Biochemist: The target is a transcription elongation factor from Cyclobacterium: MEKLNFKKRVMEEAVRRQESIVSDFRQRIKEIREGEQQPQDEPVEYDQQGQEDESALVINRIGRELDFVIDELDFLKQMRTADNILDEVTLGAIVITDCMTFFPSVSLEQFEVDGQNLFGISKNAPLYKEMKGKKKGDTFGLNGKSYKILDLY

The starting minibinder is: MNKRQKKKIYKRELAKIMKKHDKLQKEGAKKYSELQGLPKDYPVYSREPYLIMMDAIIKLKKRLKQ

In silico complex, binder last:
Amino acid sequence: MEKLNFKKRVMEEAVRRQESIVSDFRQRIKEIREGEQQPQDEPVEYDQQGQEDESALVINRIGRELDFVIDELDFLKQMRTADNILDEVTLGAIVITDCMTFFPSVSLEQFEVDGQNLFGISKNAPLYKEMKGKKKGDTFGLNGKSYKILDLY
Amino acid sequence: MNKRQKKKIYKRELAKIMKKHDKLQKEGAKKYSELQGLPKDYPVYSREPYLIMMDAIIKLKKRLKQ
């Protein structure tokens, strides 16, 4: 129905955003490597390798972040959120509160679907652990902030 | 400029870029943690600081190639 169609569009947008991040990382990693001195420009000294070593350390840090984003993307694609209207907070729910709307899945910066703003929250987040299992009308909170669930599906 | 001078400049400027990256990550983590109830120091993988950092490295490499 209408809620199920919205959940499908939320998942599609989440996947699209993660795919865009992966593409952005890959493009820039390629550009960083293309900025390396070419072997044919190389005198046979370690000084050039030293510069490459420092760039390689930074590239490895960037690559680990990319691997994390790819793992999150794979998790999103394996979730089966569009099949059900849910009656409690679990992965794939749409959790509408008096403050913001959550999408338990992976950590996602604010994104918009059909004029509604959502935040992705991972299963490992302490705030998700507080909301997990809660129902419409329930309250949850952490660190002095309280949320009331206005709608859930 | 000789290769040794370029390497010294690259090391110095890369350190500045990575320091800015860490600062931006810490600021983003604070905001994200407040929204999700994470501890202030919880490492959060914000993607925008990575893009800013990578673009700065690309620009630095192009500048030193001259």
């Amino acid at each position: 129905m209408e809620k199920l169609n919205f959940k499908k569009r939320v998942m599609e947008e989440a996947v699209r955003r993660q795919e865009s991040i992966v593409s952005d990382f890959r493009q820039r990693i390629k550009e960083i490597r293309e900025g390396e001195q070419q072997p044919q420009d190389e005198p046979v000294e370690y000084d050039q390798q030293g510069q490459e070593d420092e760039s390689a350390l930074v590239i490895n840090r960037i690559g680990r972040e990319l691997d994390f984003v790819i793992d999150e993307l794979d998790f999103l694609k394996q979730m089966r959120t569009a099949d059900n209207i849910l009656d409690e907070v679990t992965l794939g729910a749409i959790v509408i509160t008096d403050c913001m709307t959550f999408f338990p899945s992976v950590s996602l910066e604010q994104f918009e679907v059909d004029g509604q703003n959502l935040f992705g929250i991972s299963k490992n987040a302490p705030l998700y652990k507080e909301m997990k299992g809660k129902k419409k009308g329930d309250t949850f909170g952490l660190n002095g902030k309280s949320y009331k669930i206005l709608d859930l599906y | 400029m000789n290769k040794r001078q370029k390497k010294k400049i690259y090391k110095r400027e890369l350190a500045k870029i990575m320091k800015k990256h860490d600062k931006l990550q810490k600021e983003g983590a604070k905001k994200y943690s407040e929204l999700q109830g994470l501890p202030k120091d919880y490492p959060v993988y914000s993607r925008e600081p990575y893009l800013i950092m990578m673009d700065a490295i690309i620009k630095l490499k192009k500048r030193l190639k001259q």

Structural biologist: Every structure and every gain, loss or tie discussed here is computed, not measured.

Biochemist: The first mutant carries Y10N, L51N and M53W. The binder's Y10 touches the target's Q51, L51 lies against D24, F25 and R28, and M53 meets I62.

Structural biologist: It ranks far worse than the start, with no reliable placement on the target. Putting polar asparagine beside the target's F25 may contribute.

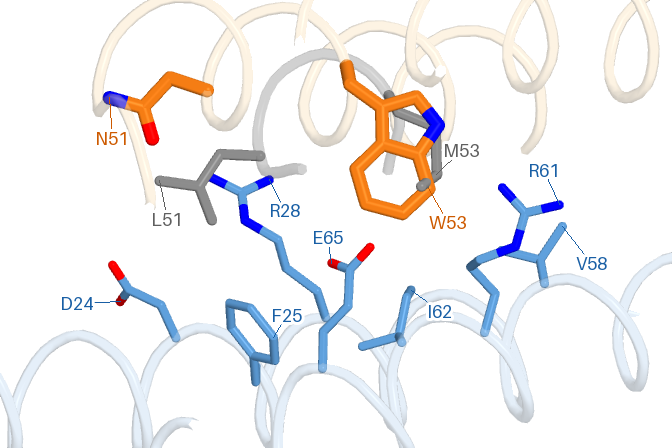
M53W and L51N near target F25, R28 and I62, with old side chains gray, new ones orange and target residues blue. Only one of the repeated predictions is pictured each time, with dashes for its possible hydrogen bonds; the text counts only contacts that most of the models share.

Biochemist: What about H21D, L51G and K61Y? H21 grazes the target's R61, while K61 pairs with its E36 and hydrogen-bonds to I32 and S55.

Structural biologist: They are predicted to be strongly damaging. The binder's D21 gains a salt bridge to R61, and Y61 hydrogen-bonds to the target backbone, but glycine abandons the packing on F25, probably a costly loss.

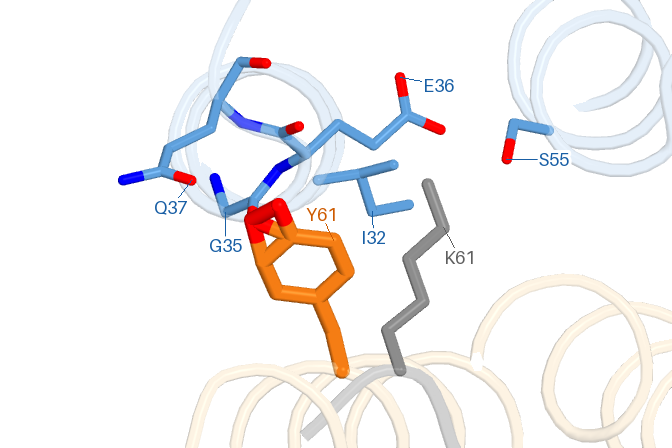
K61Y beside target I32, G35 and E36.

Biochemist: And D22Q, Y32N, I58L and K61M? D22 pairs with the target's R61, Y32 hydrogen-bonds to S107, and I58 rests on R28, E31 and I32.

Structural biologist: The modelled interface deteriorates. M61 packs on the target, but the binder's salt bridges from positions 22 and 61 vanish, as does R47's to target E65. Lost charge pairing may explain it.

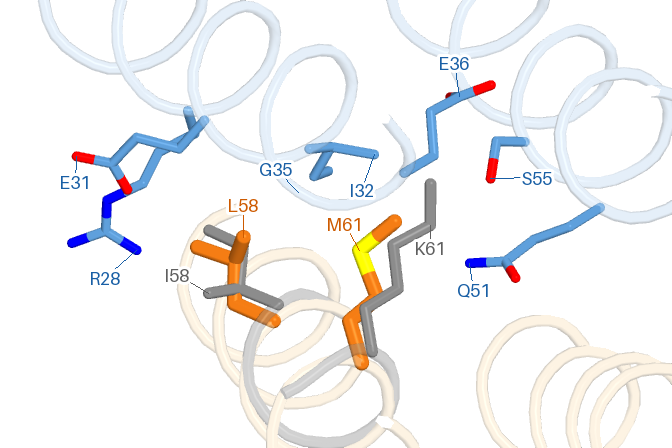
K61M and I58L near target E31, I32 and E36.

Biochemist: Next come K7R, S46G, Y50V and M54E. K7 brushes the target, S46 hydrogen-bonds to its E109, and Y50 and M54 both cover its F25 and I62.

Structural biologist: This ranks worse. The binder shifts, and E54 pairs with the target's R28 but sits near its like-charged E31. A carboxylate probably suits this greasy patch poorly.

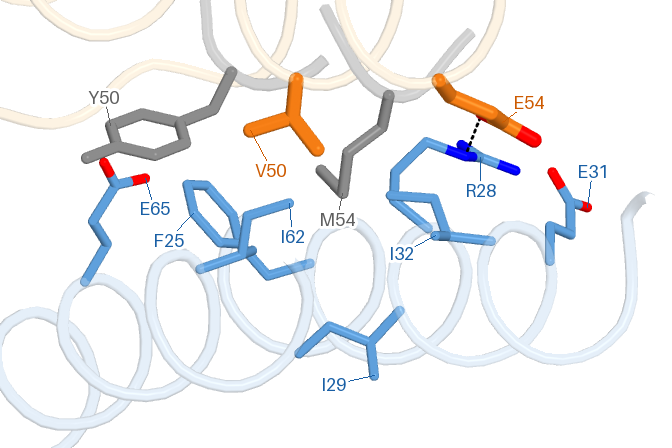
M54E and Y50V near target F25, R28, E31 and I62.

Biochemist: How do K40F, Y50W and L51F fare? K40 has no lasting contact; the other two adjoin the target's F25.

Structural biologist: They are predicted to be advantageous, giving a new best design. W50 additionally reaches the target's R61, F51 keeps leucine's partners, and F40 stays free. Broader rings plausibly cover the target's helices better, though no mutation is tested alone.

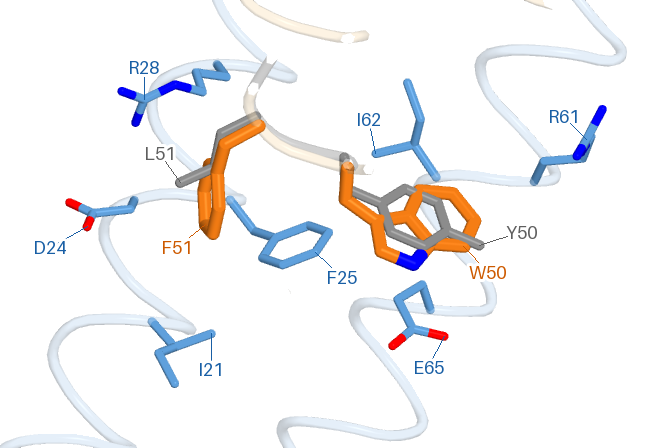
Y50W and L51F against target F25, R28, R61 and I62.

Biochemist: On that background, try L35F, P39L, M54H and I58F. L35 now lacks a steady partner, P39 skims the target's N143, and M54 and I58 share its R28 and I32.

Structural biologist: The mutant ranks far worse, without a dependable binding mode. Rigid rings at 54 and 58 may crowd a surface suited to aliphatic chains.

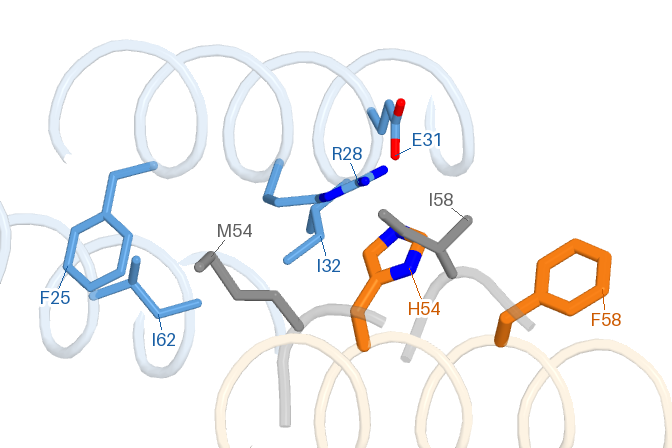
M54H and I58F near target F25, R28 and I32.

Biochemist: What of A15I, L35Y and M53W? Of the old residues, only M53 has a steady contact, with the target's I62.

Structural biologist: They are predicted to be deleterious. W53 spreads onto the target's V58 and R61, but the binder moves and its R47 loses a backbone hydrogen bond to E109. The extra bulk may displace the helix.

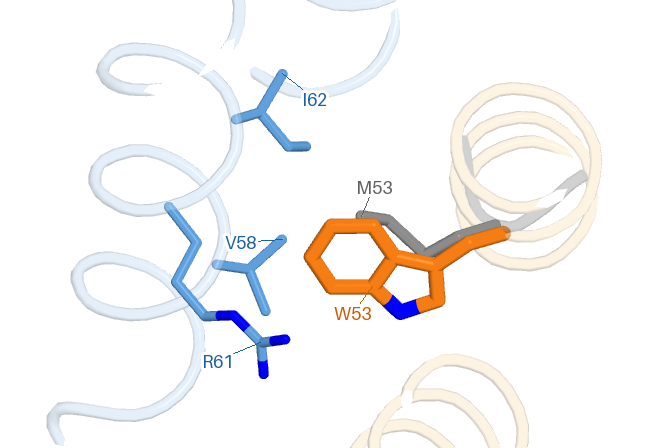
M53W beside target V58, R61 and I62.

Biochemist: Consider A15P, Q36K, E48K and K61L. A15 is free, Q36 and E48 graze the target's L127 and E109 respectively, and K61 still pairs with E36.

Structural biologist: The modelled interface improves, making this the best design so far. K48 forms a salt bridge with the target's E109, P15 touches E54, and L61 packs on I32, G35 and E36. Replacing an acid near E109 with an opposite charge may help, though credit cannot be separated.

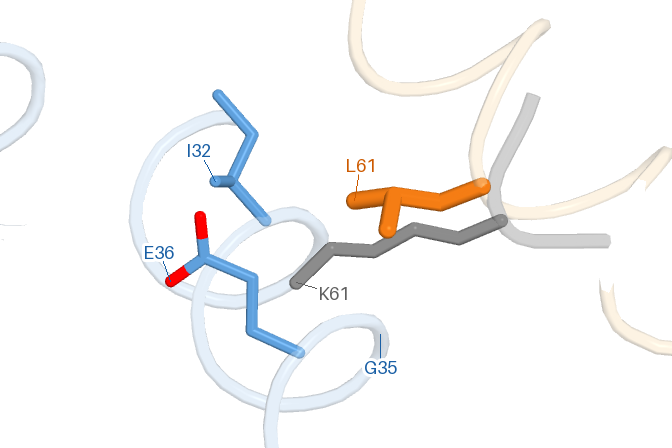
K61L against target I32, G35 and E36.

Biochemist: Building on that, take K7R, V44I, W50Y and M54Q. K7 is free, V44 sits on the target's F119 and I121, and W50 and M54 cover F25 and I62.

Structural biologist: This is predicted to destabilize the complex. R7 gains a salt bridge to the target's E42, but I44 disengages and Y50 covers less. Q54 keeps methionine's neighbours, though its polar amide may suit them poorly.

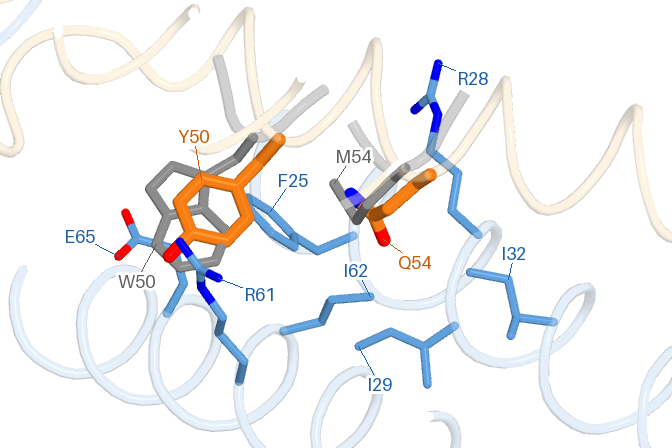
M54Q and W50Y near target F25, I32 and I62.

Biochemist: And K3L, Y10G, F40Y and K48L? K3 and F40 make no stable contact, Y10 now hydrogen-bonds to the target's E36, and K48 pairs with E109.

Structural biologist: The mutant ranks far worse. Both polar links disappear, and the binder's L14 leaves target S55 and V58. Glycine may also loosen the first helix.

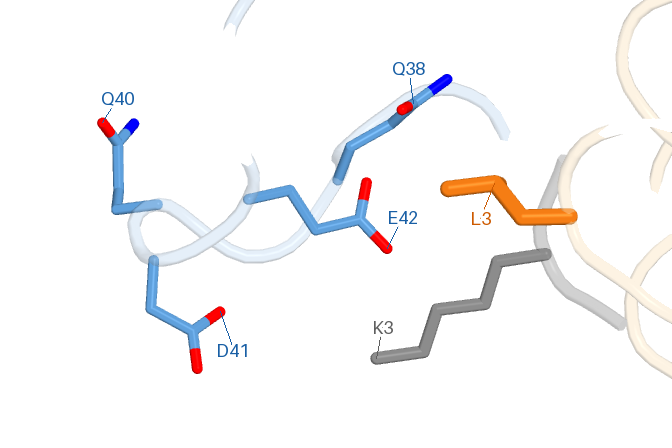
K3L near target Q38 and E42.

Biochemist: What happens with L35I, D55Y and L61F? L35 now rests on the target's L127 and L142, D55 pairs with R28, and L61 lies along I32.

Structural biologist: They are predicted to be severely damaging, and no trustworthy arrangement emerges. Removing the charge partner of the target's R28 is one possible cause.

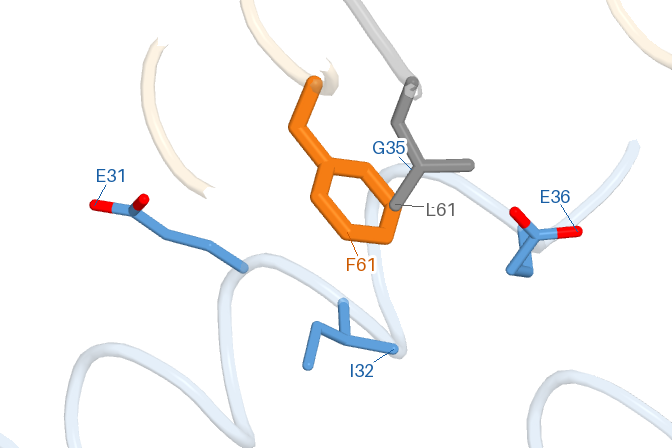
L61F near target I32, G35 and E36.

Biochemist: Suppose V44I and W50Y, at the target's F119 and F25 respectively, come with L35G, beside its L142.

Structural biologist: That is predicted to be neutral, so the best design so far stays. G35 and Y50 touch less, but I44 adds the target's F102 and S107, perhaps compensating. This points to M54Q or K7R in the earlier mutant sharing these two mutations.

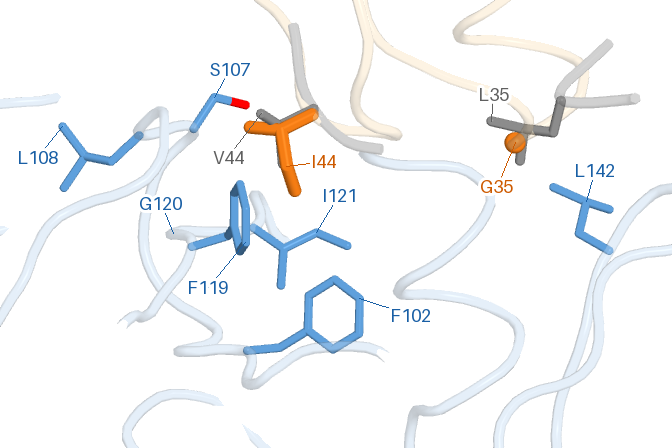
V44I and L35G near target F102, F119, I121 and L142.

Biochemist: How about K3P, K6R and F51L? Neither lysine engages the target, while F51 now spans its I21, D24, F25 and R28.

Structural biologist: They are predicted to be tolerated, without gain, and are not kept. L51 retains the target's F25 and R28, apparently the contacts that matter.

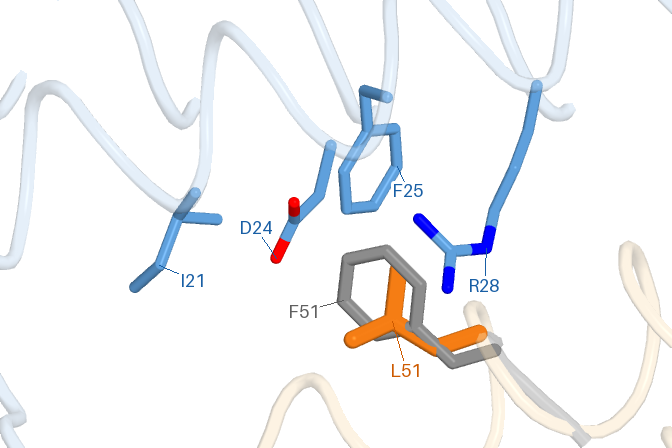
F51L beside target I21, D24, F25 and R28.

Biochemist: Then D22W, E34L, W50M and I57L? D22 pairs with the target's R61, E34's backbone hydrogen-bonds to N143, W50 covers F25, and I57 touches I32.

Structural biologist: The modelled interface deteriorates. M50 and L57 keep the same partners, but W22 merely packs on the target's R61 and L34 detaches. The lost polar links are plausible culprits.

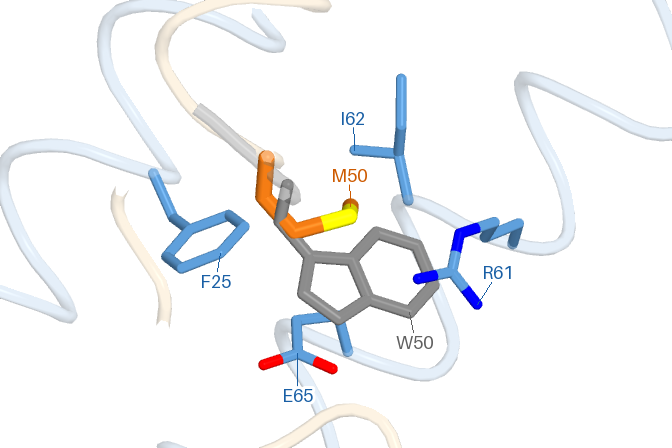
W50M against target F25, R61, I62 and E65.

Biochemist: And E34K, F51L and K65P? E34 holds the target's N143, F51 lies on F25, and K65 is free.

Structural biologist: This ranks worse. The binder shifts and K34 loses the backbone bond. Since F51L is tolerated elsewhere, suspicion falls on E34K or on proline disturbing the helix end.

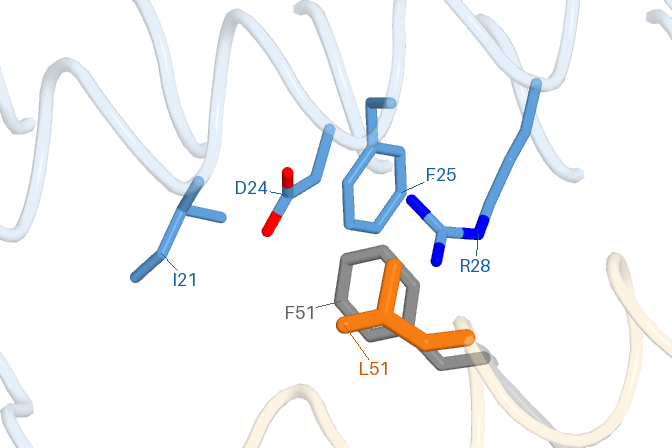
F51L near target F25 and R28.

Biochemist: What about L35N, F51G and D55W? L35 contacts the target's L127 and L142, while F51 and D55 both engage R28.

Structural biologist: They are predicted to destabilize the complex greatly, leaving no credible pose. Stripping both packing and charge pairing from the target's R28 probably contributes.

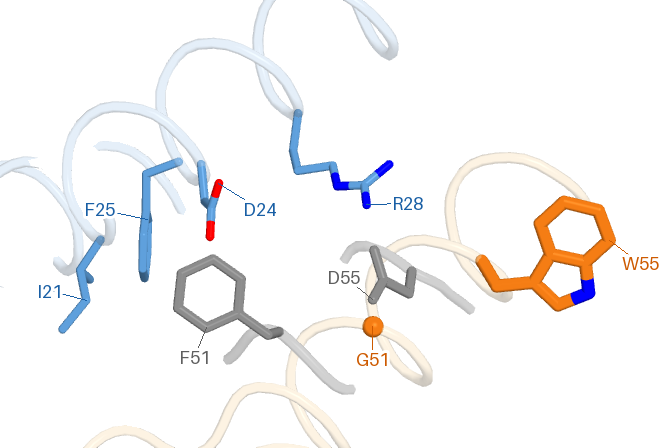
F51G and D55W near target F25 and R28.

Biochemist: Which design comes out on top?

Structural biologist: The one carrying A15P, Q36K, K40F, E48K, Y50W, L51F and K61L, which ranks better than the start and has a confidently predicted interface: MNKRQKKKIYKRELPKIMKKHDKLQKEGAKKYSELKGLPFDYPVYSRKPWFIMMDAIIKLLKRLKQ

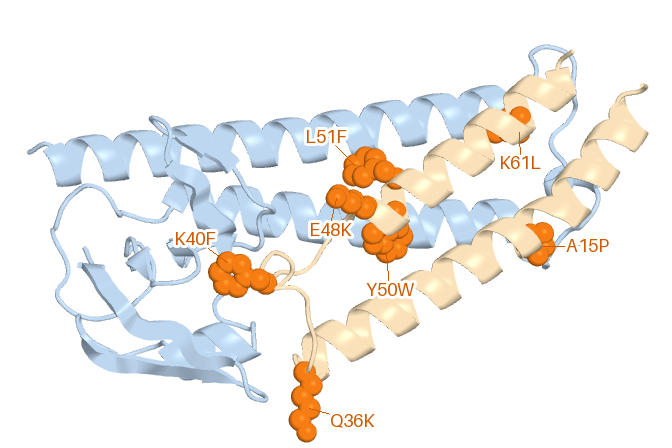
The final complex, with target pale blue, binder pale orange and side chains changed from the start as orange spheres.

Biochemist: So what does this target want?

Structural biologist: The predictions favor a hydrophobic second helix covering the target's F25, I32 and I62: an aromatic at binder position 50, phenylalanine or leucine at 51, methionine at 53 and 54, and aliphatic chains at 57, 58 and 61. In the binder's loop, valine or isoleucine at 44 can cover target F119 and I121.

Around that, they favor complementary charges: binder D22 with target R61, D55 with R28, R47 with E65 and E72, and K48 with E109. The binder's Y10 and E34 add hydrogen bonds. They disfavor glycine or asparagine at 51, polar residues at 54, and tryptophan at 53 or aromatics at 55, though each of these judgments rests on mutations made in combination.